The target is a DUF3224 domain-containing protein from Alteromonadales: MTATGTFEVDLSPQKDEAAPVGRMLIDKTYQGDLVGKGIGQMISKRTDNGVAVYFAIEEFEGTLQGKSGTFTLLHNGKMSAEVQSLDITILEGSASGELTGLTGAMRIIQQDGKHSYELDFEL

The starting binder is an antibody Fv: VH: EVQLVESGGGLVQPGGSLKLSCAASGFTFSDYDMNWVRQAPGKGLEWVARIGSKASNYDTYYADSVKDRFTISRDDSKNTAYLQMNNLKTEDTAVYYCARDLYGDDDKFDYWGQGTLVTVSS VL: QTVVTQEPSLTVSPGGTVTLTCGSSTGFLLPFMDFNWVQQKPGQAPRGLIGSFAFRISGTPARFSGSLLGGKAALTLSGVQPEDEAEYYCLLQGGVTRVFGGGTKLTVL

The site spans several target strands and their loops. The light chain covers a largely nonpolar surface including target Met24, Met42, Tyr54 and Met79 and reaches target Arg46, while the heavy chain gathers around target Asp48. All structures and mutation effects here are computed predictions, not measurements.

Binder residues are marked heavy or light and numbered sequentially along each chain. Each mutant is compared with the parent sequence, the best design so far.

## Mutant 1

Problem: Light Phe32 in CDR-L1 rests against target Ala52, Val53, Tyr54, Gly77, Lys78 and Met79. What does light Phe32Ile do?

Solution: The mutant ranks worse, and phenylalanine stays. No reliable pose emerges, but a branched aliphatic group probably cannot cover this broad patch as the flat ring does.

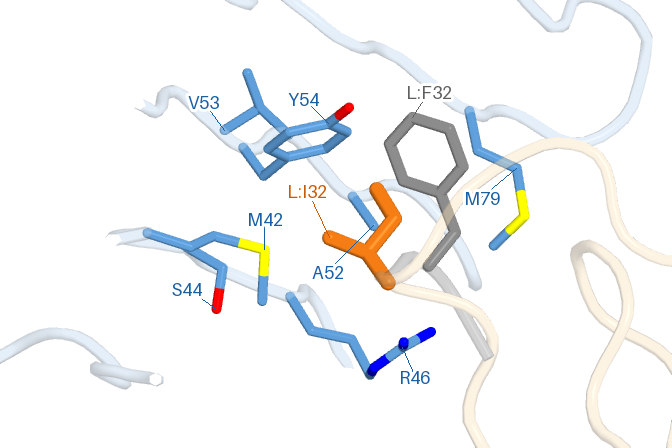
Light Phe32Ile, with the old side chain gray, the new one orange, and target residues including Ala52, Tyr54 and Met79 blue. Each close-up shows one of several predicted models, with close polar atoms joined by dashes; the discussion ignores those that don't recur across predictions.

## Mutant 2

Problem: Light Asp34 in CDR-L1 forms a salt bridge with target Arg46. How does light Asp34Lys fare?

Solution: Predicted binding is reduced, so the mutation is dropped. The new contacts are uncertain, though reversing the charge presumably turns attraction to the arginine into repulsion.

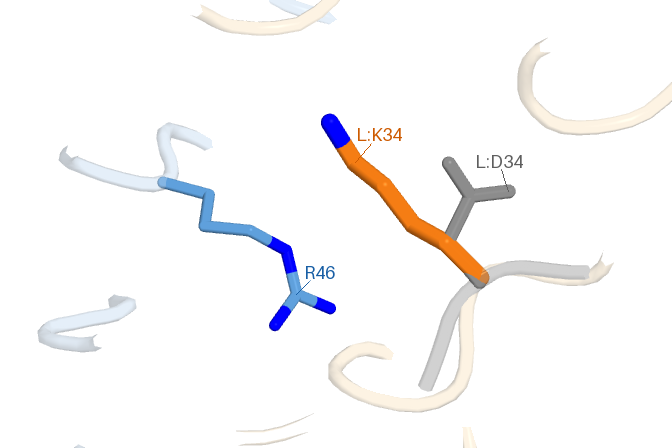
Light Asp34Lys with target Arg46.

## Mutant 3

Problem: Heavy Gly52 in CDR-H2 only grazes target Asp48. What follows from heavy Gly52Asn?

Solution: The modelled interface improves, and this becomes the parent sequence. Asparagine also only brushes target Asp48, while elsewhere the light Gly70 backbone gains a hydrogen bond to target Asp10. A small amide may suit the polar target loop, but the local contacts do not explain the gain.

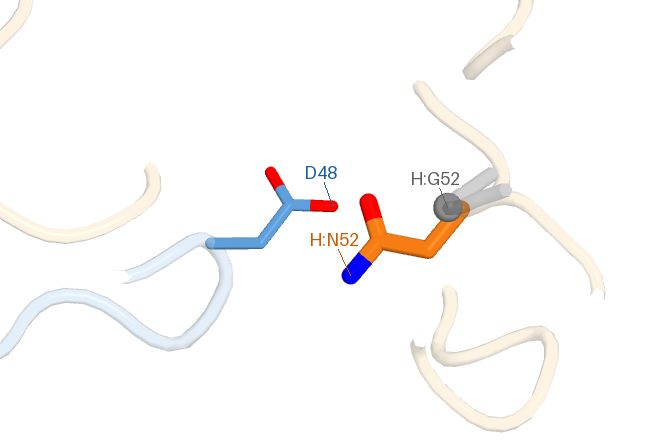
Heavy Gly52Asn with target Asp48.

## Mutant 4

Problem: Light Phe32 still covers the patch around target Tyr54 and Met79, and its backbone hydrogen-bonds to target Arg46. What is the effect of light Phe32Gln?

Solution: The mutation is computed to be unfavorable and is not kept. Glutamine retains only the contact with target Met79, although light Leu29 gains packing against target Gln110. As with isoleucine, losing the aromatic face is the likely cost.

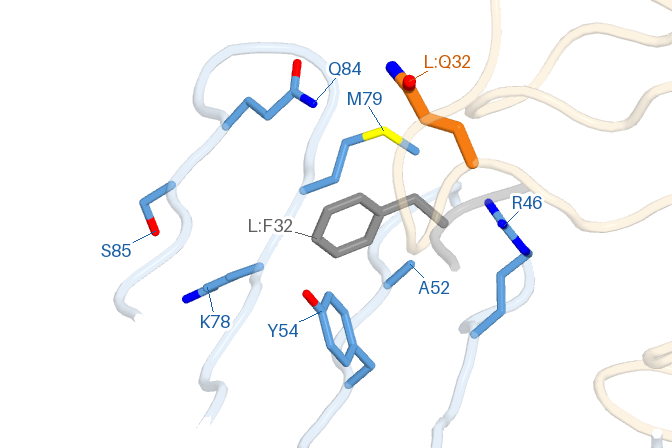
Light Phe32Gln with target residues including Arg46, Tyr54 and Met79.

## Mutant 5

Problem: Heavy Arg50 in CDR-H2 makes a salt bridge with target Asp48. How does heavy Arg50Leu compare?

Solution: By the model, this mutant is less likely to bind, so arginine remains. Its placement is unresolved. Leucine removes a positive charge that may both attract target Asp48 and offset the nearby negative charge of heavy Asp33.

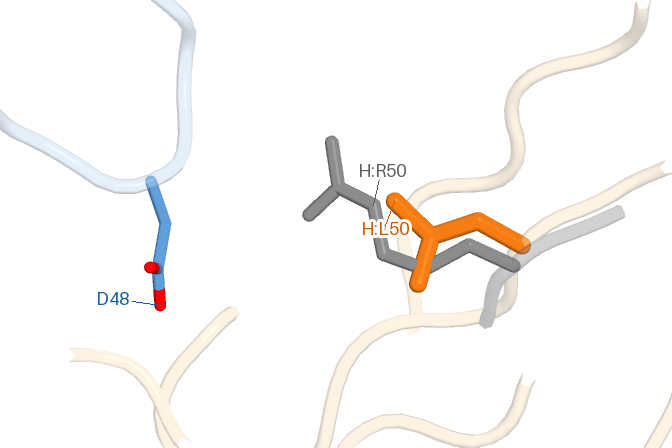
Heavy Arg50Leu with target Asp48.

## Mutant 6

Problem: Light Leu29 in CDR-L1 hydrogen-bonds through its backbone to target Gln110. What happens with light Leu29Val?

Solution: The modelled interface deteriorates, and the parent sequence stands. There is no dependable pose to inspect. Valine could offer the same backbone bond, so its shorter reach or its branching near the backbone may be responsible.

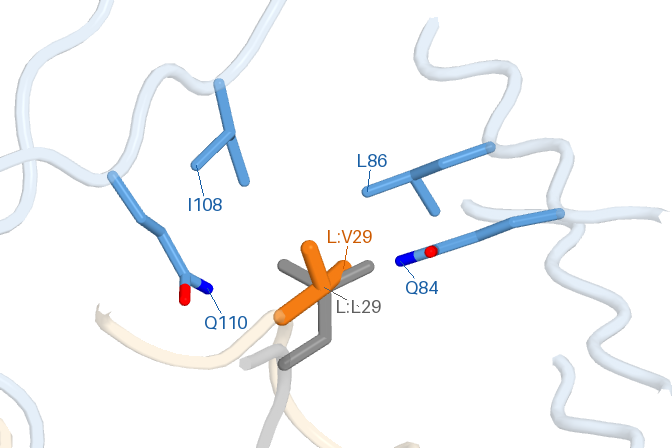
Light Leu29Val with target Gln84, Leu86, Ile108 and Gln110.

## Mutant 7

Problem: Light Gly94 in CDR-L3 has no consistent contact with the target. What does light Gly94Tyr do?

Solution: Predicted binding is improved, and the mutation joins heavy Gly52Asn in the parent sequence. Tyrosine lies against target Met79 and hydrogen-bonds to target Gln84. It seems to fill unused space, offering a ring to the methionine and a polar group to the glutamine.

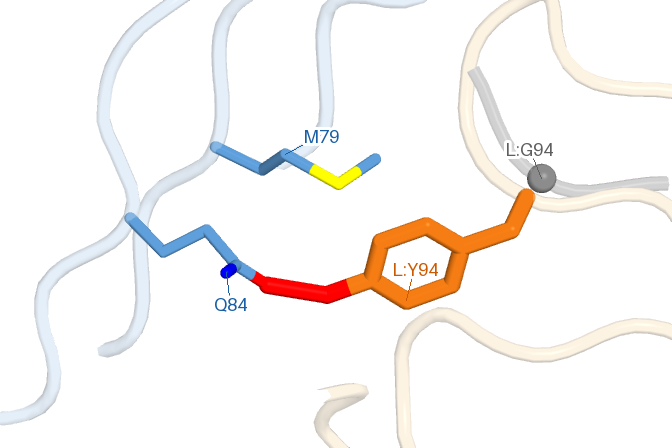
Light Gly94Tyr with target Met79 and Gln84.

## Mutant 8

Problem: Light Pro31 in CDR-L1 sits against target Met42 and Tyr54. How does light Pro31Asp rank?

Solution: It ranks far worse, and proline is retained. Aspartate keeps both contacts and adds a hydrogen bond to target Tyr54. However, light Asp34 loses its salt bridge to target Arg46, and heavy Asn52 loses its packing against target Asp48. Burying a charge and loosening the loop probably outweigh the new bond.

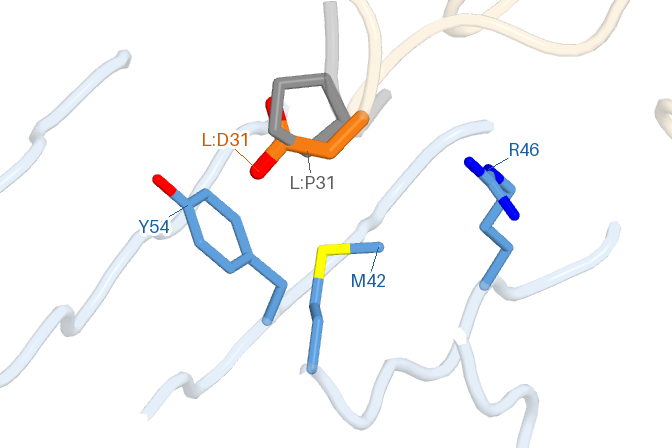
Light Pro31Asp with target Met42, Arg46 and Tyr54.

## Mutant 9

Problem: In the current parent sequence, heavy Asn52 nestles against target Asp48. What comes of heavy Asn52His?

Solution: Predicted binding is sharply reduced, so asparagine stays. The mutant cannot be placed with confidence. The larger, stiffer imidazole may not fit where a small amide does.

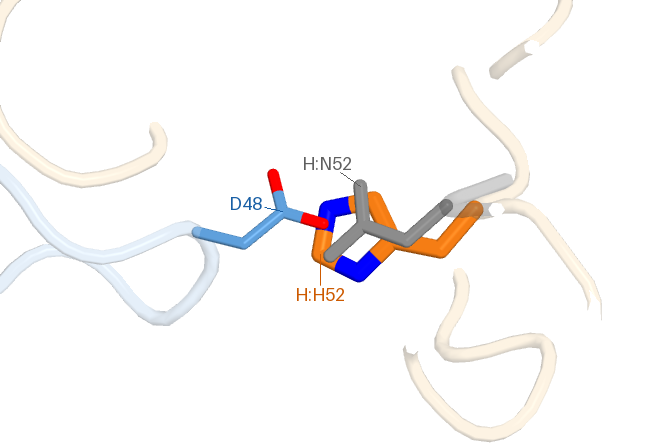
Heavy Asn52His with target Asp48.

## Mutant 10

Problem: Heavy Tyr103 in CDR-H3 touches target Thr47 and Asp48 and hydrogen-bonds to the backbone of target Arg46. How does heavy Tyr103Lys fare?

Solution: The mutant ranks worse and is set aside. Of those partners, lysine touches only target Asp48, without a salt bridge; elsewhere, light Leu29 gains packing against target Gln110. Tyrosine's shape and hydrogen bond appear to matter more here than a complementary charge.

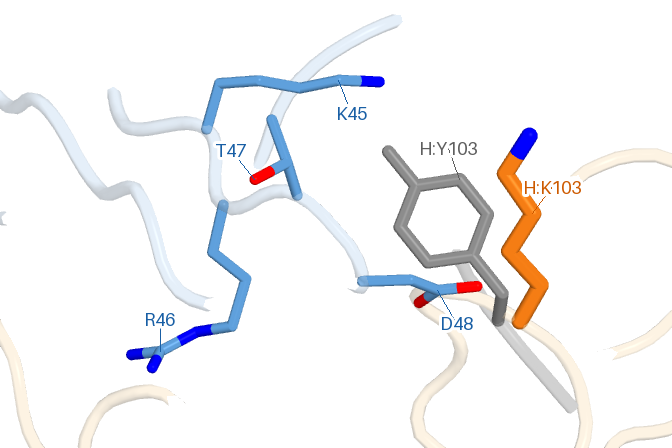
Heavy Tyr103Lys with target Lys45, Arg46, Thr47 and Asp48.

## Mutant 11

Problem: Light Phe28 in CDR-L1 engages target Gln110 through a backbone hydrogen bond. What is the effect of light Phe28Val?

Solution: The modelled interface improves greatly, and the mutation is carried forward. Valine keeps the bond and packs against target Met79. The backbones of light Thr26 and Leu29 gain hydrogen bonds to target Gln110 and Gln84, respectively. Light Leu29 also reaches target Ile108, while light Val96 leaves target Asn49. The smaller side chain plausibly lets the whole loop settle closer.

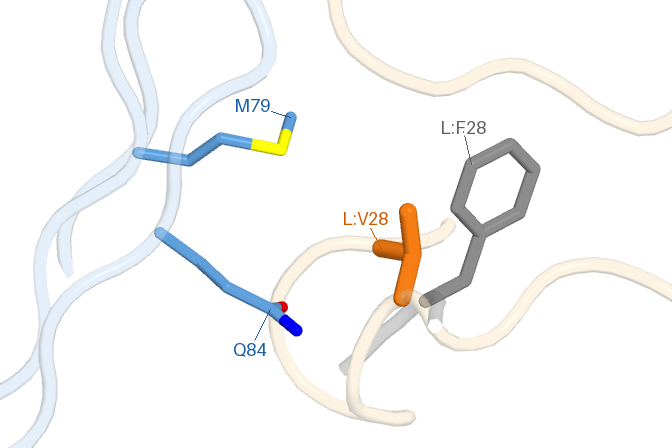
Light Phe28Val with target Met79 and Gln84.

## Mutant 12

Problem: Light Phe53 in CDR-L2 lies across target Gly22, Met24 and Arg46. What does light Phe53Thr do?

Solution: It is computed to be strongly unfavorable and is discarded. Threonine makes no lasting target contact. The backbone bonds from light Thr26 and Val28 to target Gln110, and from light Leu29 to target Gln84, also disappear. This suggests that the ring helps position the light chain.

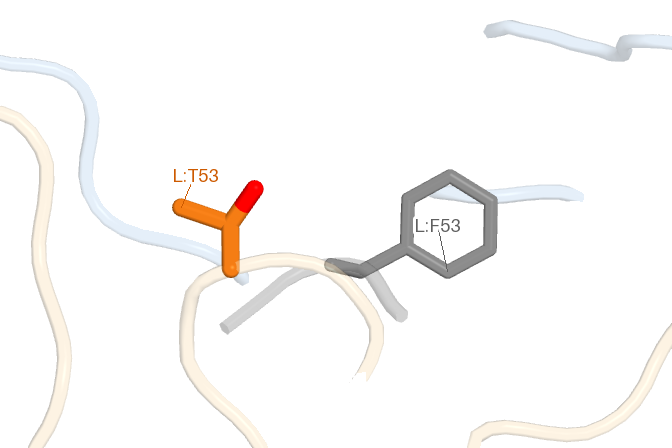
Light Phe53Thr, with the old binder laid onto the new pose and no target residues drawn.

## Mutant 13

Problem: Light Val28 contacts target Met79, and its backbone bonds to target Gln110. How does light Val28Tyr compare?

Solution: The model makes this mutant less likely to bind, and valine remains. Tyrosine merely skims target Gln84 and Gln110. Light Leu29 loses contact with target Ile108, as does light Ala54 with target Pro13. Like phenylalanine, tyrosine seems too bulky for the loop to lie close.

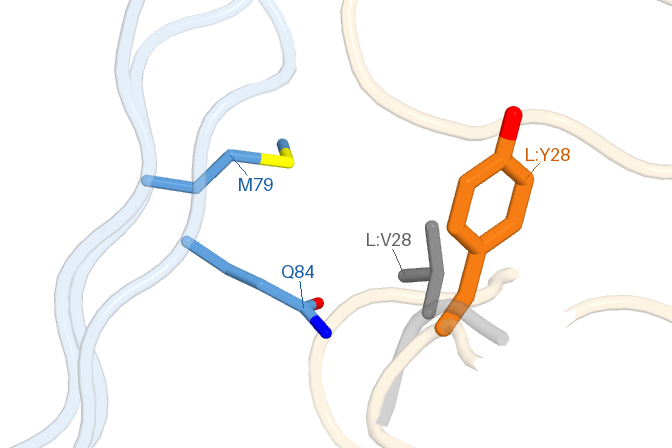
Light Val28Tyr with target Met79 and Gln84.

## Mutant 14

Problem: Light Leu29 now packs against target Gln84, Leu86 and Ile108, with a backbone hydrogen bond to that glutamine. What happens with light Leu29Phe?

Solution: Predicted binding is essentially unchanged, and the parent sequence keeps leucine. Phenylalanine preserves the same contacts, while light Leu30 gains a backbone bond to target Gln110 and light Phe32 touches target Val53. Either large nonpolar side chain apparently reaches this patch, where valine may fall short.

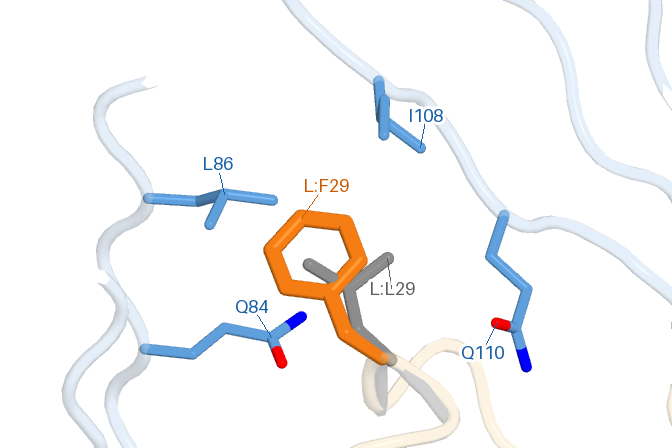
Light Leu29Phe with target Gln84, Leu86, Ile108 and Gln110.

## The resulting design

The best design combines heavy Gly52Asn, light Gly94Tyr and light Phe28Val, and ranks far better than the start: VH: EVQLVESGGGLVQPGGSLKLSCAASGFTFSDYDMNWVRQAPGKGLEWVARINSKASNYDTYYADSVKDRFTISRDDSKNTAYLQMNNLKTEDTAVYYCARDLYGDDDKFDYWGQGTLVTVSS VL: QTVVTQEPSLTVSPGGTVTLTCGSSTGVLLPFMDFNWVQQKPGQAPRGLIGSFAFRISGTPARFSGSLLGGKAALTLSGVQPEDEAEYYCLLQYGVTRVFGGGTKLTVL

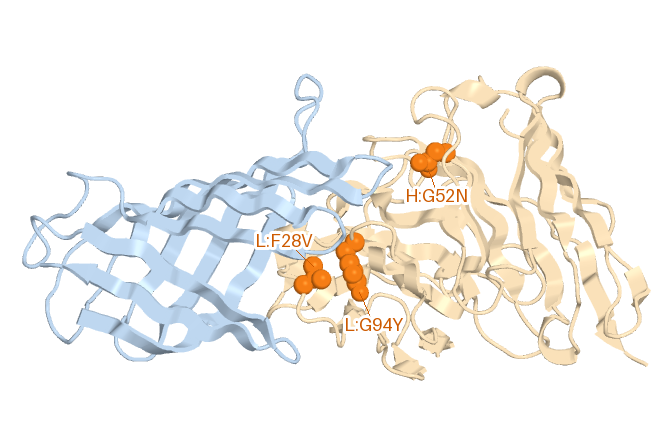
The final complex, with the target pale blue, the binder pale orange and side chains that differ from the start as orange spheres.

The predictions favor an interface carried largely by the light chain. They prefer phenylalanine at light 32, over target Tyr54 and Met79, and at light 53, over target Met24 and Arg46, with tyrosine at light 94 beside target Met79. CDR-L1 does best with compact valine at light 28, leucine or phenylalanine at light 29 and proline at light 31, its backbone bonding to target Gln84 and Gln110.

Around target Arg46 and Asp48, the predictions favor aspartate at light 34, arginine at heavy 50, asparagine at heavy 52 and tyrosine at heavy 103. The starting salt bridges are absent from the final model, so charge pairing is only a likely explanation for the first two.

By these predictions, a binder should avoid aromatic bulk at light 28, histidine at heavy 52, a shortened side chain at light 29, an acid at light 31, a positive charge at light 34 and a nonpolar replacement at heavy 50. It should keep the rings at light 32, light 53 and heavy 103.